Reshaping a minibinder against a DUF3052 domain-containing protein

This site on a DUF3052 domain-containing protein is rich in serine and threonine, with charged side chains nearby and only scattered hydrophobic ones. Such a surface is comfortable in water, so a binder has to repay the cost of stripping that water away. The structures and outcomes here all come from computer prediction, and none has been checked by experiment.

The target sequence is: MSATAGQAQGERSLAERLGLKPGQVVQEIGWDEDADDDLRDSIEELTGNELVDEDFEDVVDIVLLWWRDGDGDLFDALSSVLTNLSEGGQIWLLTPKAGRDGHVEPSDIGEDATTAGLSQTSSISAAPDWSGTRLATPKARR

The starting 68-residue minibinder is: SPLSPYTLAAIEFVRELVRRGVKDKTVYFVVKDPVEANDVLNEEFDQDEIGLDIQTFNSPEFLYEYLQ

The two are predicted to dock like this:
Amino acid sequence: MSATAGQAQGERSLAERLGLKPGQVVQEIGWDEDADDDLRDSIEELTGNELVDEDFEDVVDIVLLWWRDGDGDLFDALSSVLTNLSEGGQIWLLTPKAGRDGHVEPSDIGEDATTAGLSQTSSISAAPDWSGTRLATPKARR
Amino acid sequence: SPLSPYTLAAIEFVRELVRRGVKDKTVYFVVKDPVEANDVLNEEFDQDEIGLDIQTFNSPEFLYEYLQ
């Protein structure tokens, strides 16, 4: 018999899937009408902070980057968002899932992330129509 | 290009969980290319419909860090 572990493990909020913590400052880049409002609301609820936009000029803990094939050069976008990212901060790259308009091939994500000096550390289903890829700087020291 | 044996094994594992009625759980895979693996898994499964949150990681160390 499937153990009770096969039952509800608790309804992890969408933001909890991303591993976000209370108090984190999250910058949102690339928002458009196709963005998932439930995910955005979940993030604000969990962190206790409203999402800041591209005009925010201080250090952020997380960048939430909505990206579709056709939005331009991903390497340039990743390089740009690193400017305000704290040491040890992370980028959650949100791309349309396979089969959706604007889907980005995994190999293209990997190539541009590597070129920008970022590691692909994990991937999740961030929202019904959106994959999330966590990109982090390597722990380069000294 | 063809799916890696690890991605194929992950698909079969998820199918078995669905067959057994496992729901509302997070399933963690450690794989060399987490983005490719999850892209395929999202194509094979609607995670919300089957009630599984599938997360892929490129190393046990990152999974461990995430679970903290």
């Amino acid at each position: 018999m499937s153990a009770t572990a096969g039952q509800a493990q608790g309804e992890r909020s969408l933001a909890e899937r991303l591993g976000l913590k209370p108090g984190q400052v999250v910058q949102e880049i690339g928002w458009d009408e196709d963005a998932d409002d439930d995910l955005r609301d979940s993030i604000e609820e969990l962190t206790g902070n409203e999402l800041v936009d591209e005009d925010f000029e201080d250090v952020v803990d997380i960048v939430l980057l909505w990206w579709r094939d056709g939005d331009g050069d991903l390497f340039d976008a990743l390089s740009s968002v690193l400017t305000n990212l704290s040491e040890g901060g992370q980028i959650w790259l949100l791309t349309p899932k396979a089969g959706r308009d604007g889907h980005v091939e995994p190999s293209d994500i990997g190539e541009d992330a590597t070129t920008a000096g970022l590691s692909q550390t994990s991937s999740i289903s961030a929202a019904p129509d959106w994959s999330g890829t966590r990109l982090a700087t390597p722990k380069a020291r000294r | 290009s063809p799916l890696s044996p690890y991605t194929l094994a992950a698909i079969e594992f998820v199918r078995e969980l669905v067959r057994r009625g496992v729901k509302d759980k997070t399933v963690y895979f450690v794989v060399k290319d987490p983005v490719e693996a999850n892209d395929v898994l999202n194509e094979e499964f609607d995670q919300d419909e089957i009630g599984l949150d599938i997360q892929t990681f490129n190393s046990p160390e990152f999974l461990y860090e995430y679970l903290q």

Mutations are always in the binder, and each mutant is compared with the parent, the best design so far.

Q55M changes a glutamine in the second strand that hydrogen-bonds to the backbone of target R17 and rests against I124. Predicted affinity is far higher, and this becomes the parent. Methionine lies against both target residues, suggesting that a flexible nonpolar chain suits the isoleucine and the arginine's aliphatic stem.

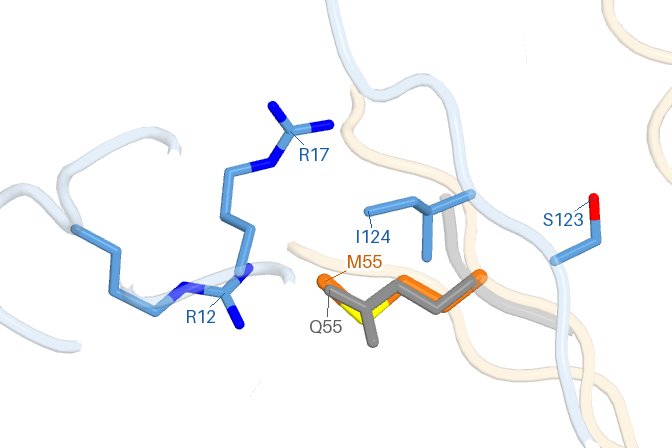
Q55M with target R12, R17, S123 and I124, showing the old side chain in gray, the new in orange and the target's residues in blue. These views use one predicted model apiece and draw its polar contacts as dashes; a bond that most other predictions lack is treated as absent in the text.

E65V replaces a third-helix glutamate that forms a salt bridge with target R141. The mutant scores far below the parent. It cannot be placed confidently on the target, so losing the charge pair is only a plausible explanation.

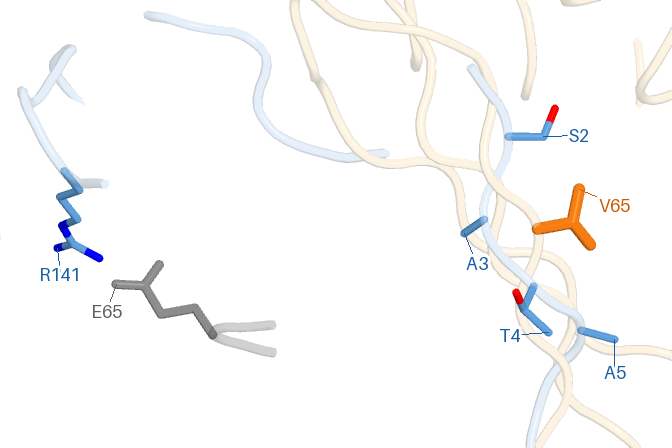
E65V laid onto the parent's pose, with target S2, A3, T4, A5 and R141.

P60M, also in the third helix, swaps a proline that sits against target M1. Predicted affinity is essentially unchanged, and proline stays. Methionine only grazes target S2 and T4, apparently adding little.

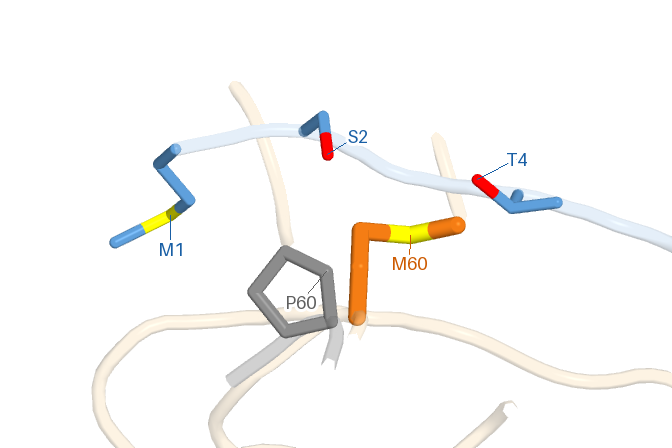
P60M with target M1, S2 and T4.

Q47E puts a charge on a loop residue that brushes target S125. It is predicted to bind worse. Glutamate makes only glancing contact with target R17 and S125, which does not clearly explain the loss.

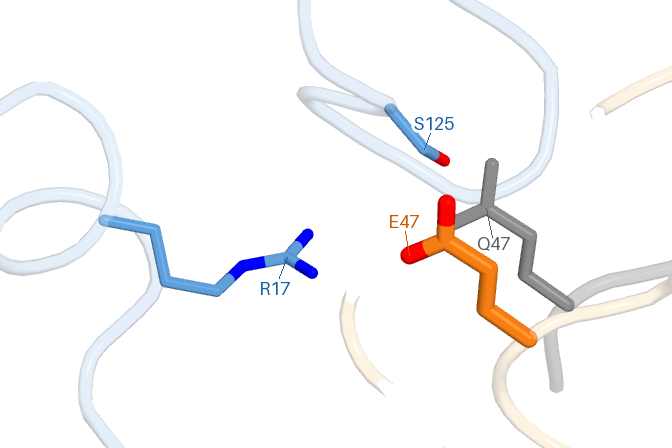
Q47E with target R17 and S125.

V35I enlarges a second-helix valine nestled against target P106, Q120 and T133. It scores level with the parent and is not kept. Isoleucine also reaches target I109, but binder N58 loses its hydrogen bond to the target's Q120 backbone, perhaps cancelling the gain.

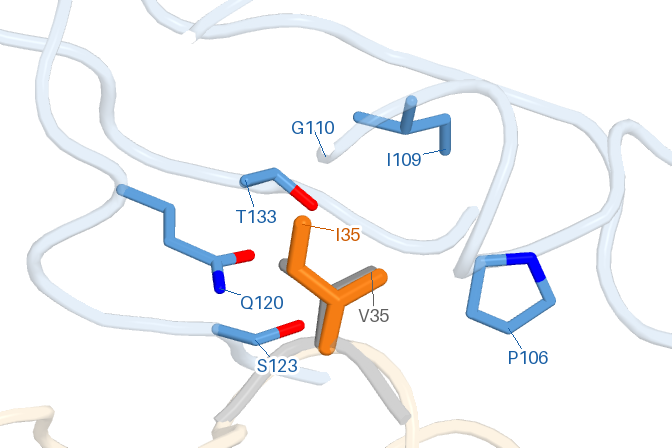
V35I with target P106, I109, Q120 and T133.

V30L alters a first-strand valine that touches target M1. Predicted affinity is lower. Leucine finds no lasting contact, and it may also suit the strand less well than the beta-branched valine.

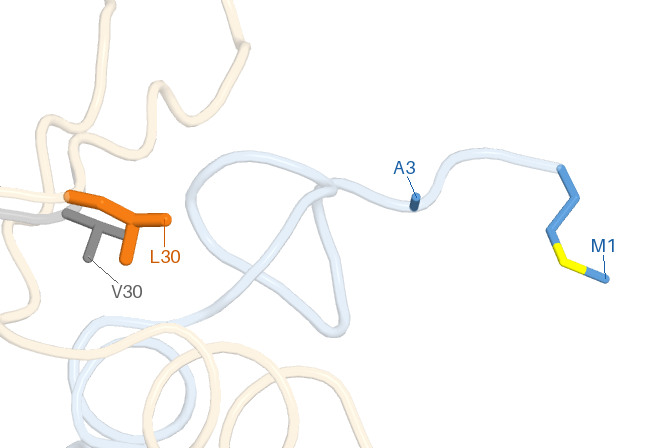
V30L with target M1 and A3.

Y66W replaces a third-helix tyrosine that hydrogen-bonds to target R12 and the R17 backbone while leaning on R17. The prediction hardly moves, so tyrosine remains. Tryptophan instead meets target L18, G19, W92 and R134, and binder M55 leaves R17. Broader packing seems to compensate for what is lost.

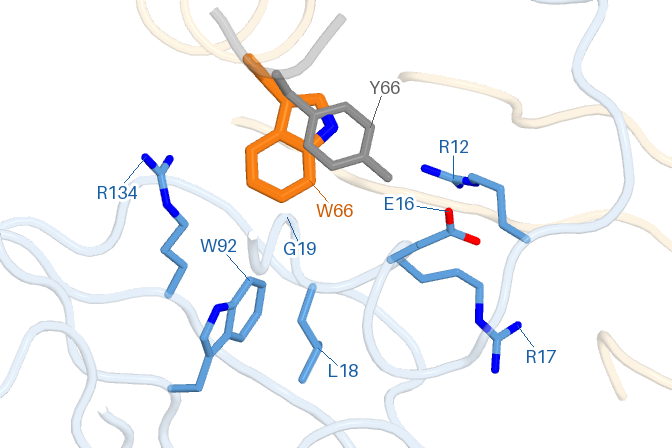
Y66W with target R12, R17, L18, G19, W92 and R134.

L67R changes the neighbouring leucine, which has no consistent contact with the target. This mutant scores below the parent. Arginine has none either, so the contacts offer no explanation.

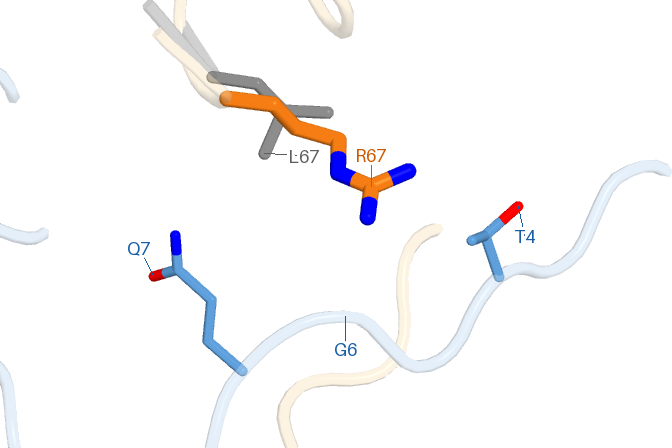
L67R with target T4, G6 and Q7.

Y66H puts a smaller ring in place of the tyrosine that engages target R12 and R17. It is predicted to bind worse. Histidine keeps only the hydrogen bond to R12. Taken with the tryptophan result, this suggests that the position needs a large aromatic surface.

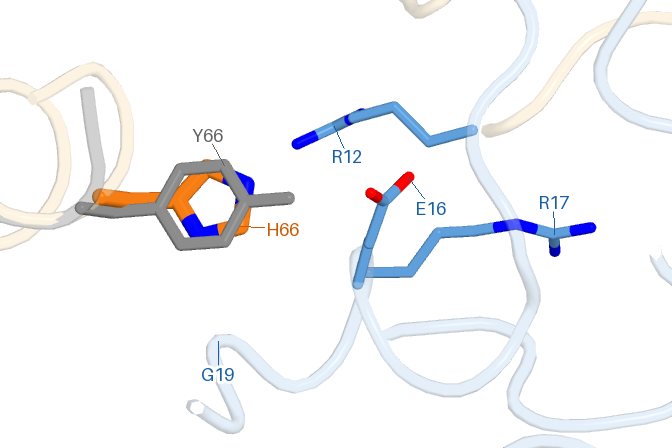
Y66H with target R12, E16, R17 and G19.

M55N exchanges the methionine lying against target R17 and I124 for a short amide. Predicted affinity is much lower. Asparagine touches I124 but misses R17, and binder D39 comes close to the like-charged target E105. Asparagine probably lacks both glutamine's reach and methionine's nonpolar surface.

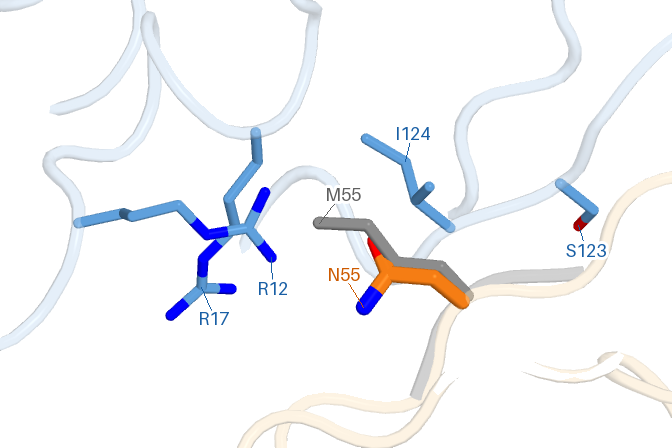
M55N with target R12, R17, S123 and I124.

N58K changes a loop asparagine that hydrogen-bonds to the backbone of target Q120 and lies against T121, pairing with it backbone to backbone. The mutant is predicted to bind better and becomes the parent. Lysine keeps the T121 contacts and gives up the Q120 bond. No new contact explains the gain, though lysine may help by tempering the binder's negative charge.

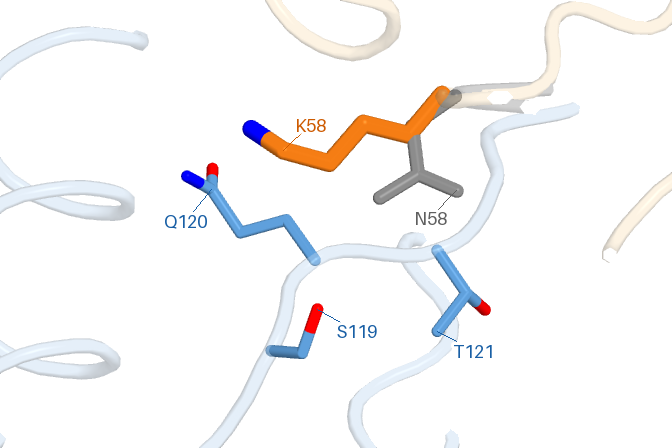
N58K with target S119, Q120 and T121.

N38K replaces a second-helix asparagine that touches target S123 and I124, hydrogen-bonding to the former and to the backbone of the latter. It scores above the parent and is carried forward. Lysine retains the packing without those bonds, and binder N42 loses its bond to target S131. The longer aliphatic chain or the positive charge may help, but the contacts do not settle it.

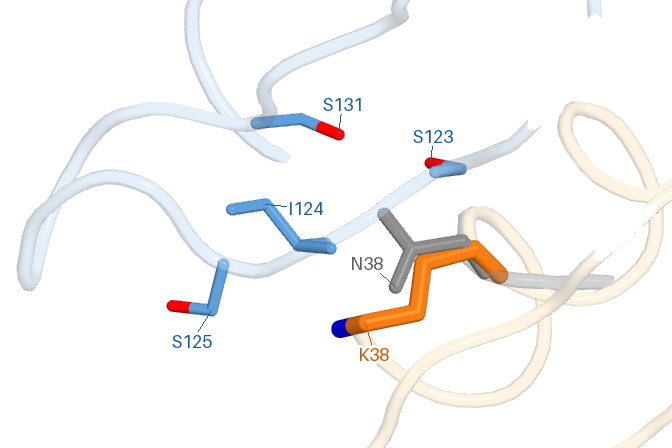
N38K with target S123, I124, S125 and S131.

D53N neutralizes a second-strand aspartate that forms a salt bridge with target R17. It is predicted to bind far worse. Asparagine still touches R17, and new hydrogen bonds elsewhere to target S125 and S131 do not compensate. Since the side chains are so alike in shape, the charge is very likely what matters.

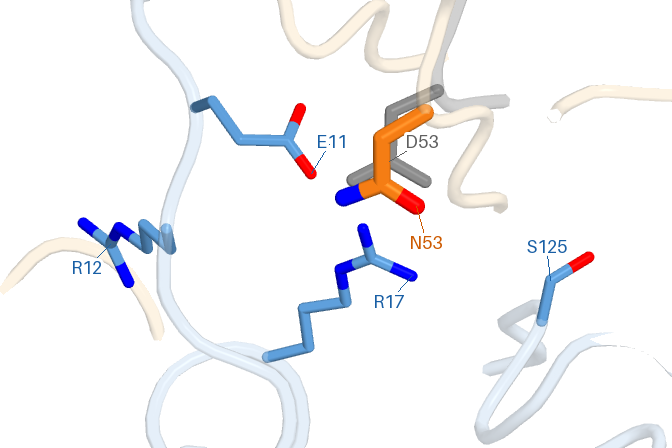
D53N with target E11, R12, R17 and S125.

T56N alters a second-strand threonine whose main chain and side chain both hydrogen-bond to the backbone of target S123. The mutant falls far below the parent in predicted affinity. Asparagine preserves only the main-chain pairing. Threonine probably contributes both a well-placed hydroxyl and a preference for strand geometry.

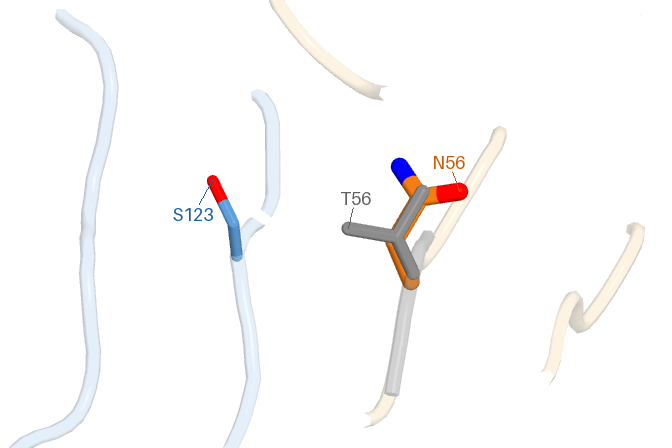
T56N with target S123.

Q47D revisits the loop glutamine, which now skims target R17 and S125. Predicted affinity is about the same, and glutamine is retained. Aspartate settles against S125 to no evident benefit. Its tolerance suggests that charge alone does not explain the glutamate result, although the parent has changed since then.

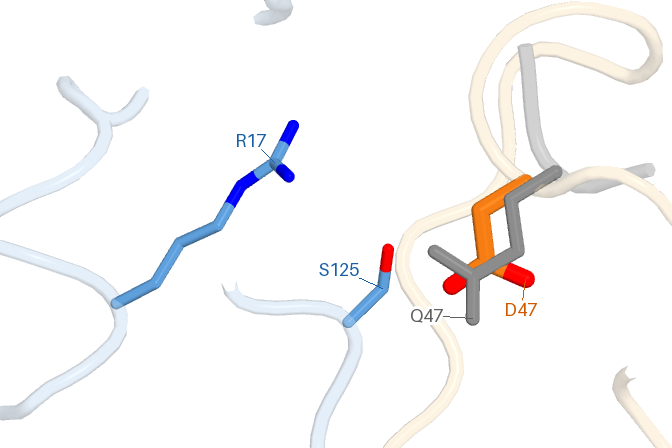
Q47D with target R17 and S125.

V31F adds bulk at a first-strand valine with no persistent target contact. It scores on a par with the parent and is set aside. Phenylalanine reaches target A3, but binder D39 approaches target E105, and their repulsion may offset the added packing.

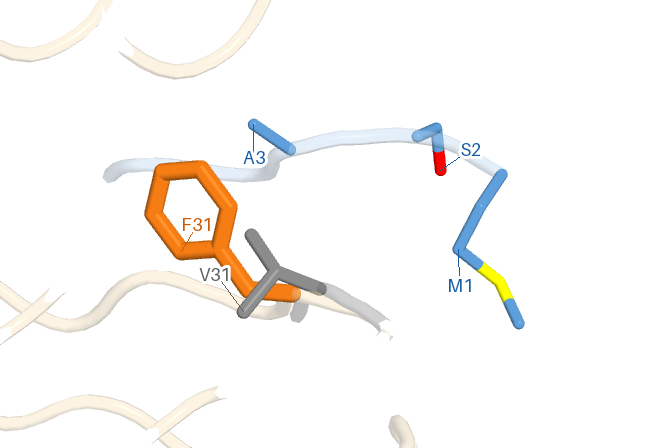
V31F with target M1, S2 and A3.

V27S replaces another first-strand valine, one that only lightly touches target T4. Predicted affinity is far lower. Serine just brushes target Q7, and binder E43 loses contact with target A98. These small changes hardly account for the drop, so valine may be supporting the binder's own fold.

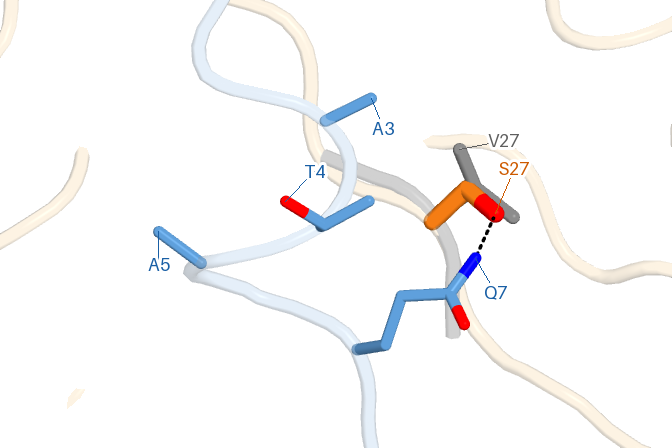
V27S with target A3, T4, A5 and Q7.

F62D substitutes an acid for a third-helix phenylalanine resting on target T121. The mutant is predicted to bind about equally well, and the parent stands. Aspartate also contacts T121, implying that the ring is dispensable here.

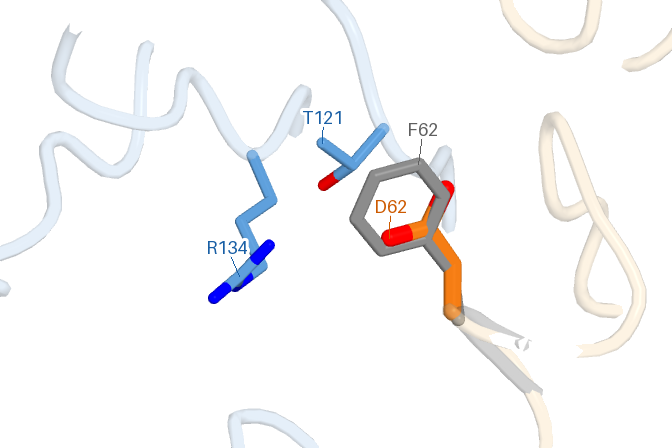
F62D with target T121 and R134.

The best design carries Q55M, N58K and N38K. It has a confidently modelled interface and is predicted to bind far better than the start. Its sequence is: SPLSPYTLAAIEFVRELVRRGVKDKTVYFVVKDPVEAKDVLNEEFDQDEIGLDIMTFKSPEFLYEYLQ

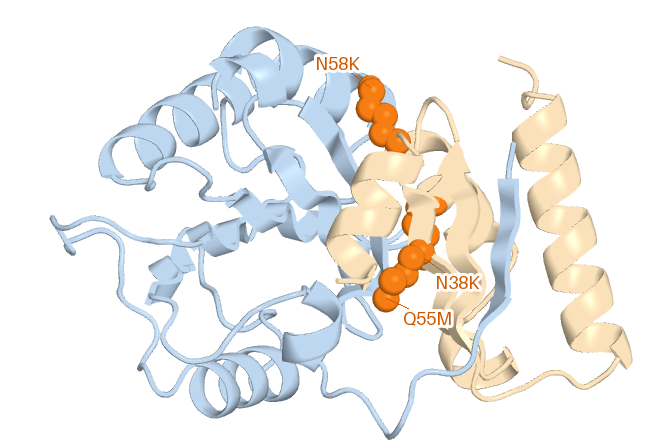
The whole final complex, with the target pale blue, the binder pale orange and the side chains from Q55M, N58K and N38K as orange spheres.

The predictions favor a binder that meets this polar surface backbone to backbone. Binder T56 and K58 pair with target S123 and T121, while binder T26, Y28 and V30 pair with the target's N-terminal strand. Around target R17, they favor a negative charge at binder position 53, a long nonpolar chain at 55 and a large aromatic at 66. They also prefer threonine at binder position 56, lysine at 38 and 58, and valine at 27 and 30, with valine or isoleucine at 35.

The changes to avoid are neutralizing binder D53, putting asparagine at 55 or 56, shrinking the ring at 66, and placing serine at 27, leucine at 30 or glutamate at 47. Binder E65 and L67 also seem best kept, although neither is a steady contact in the final model. Extra bulk at 31, 35 or 60 brings no predicted gain, even where it touches more of the target.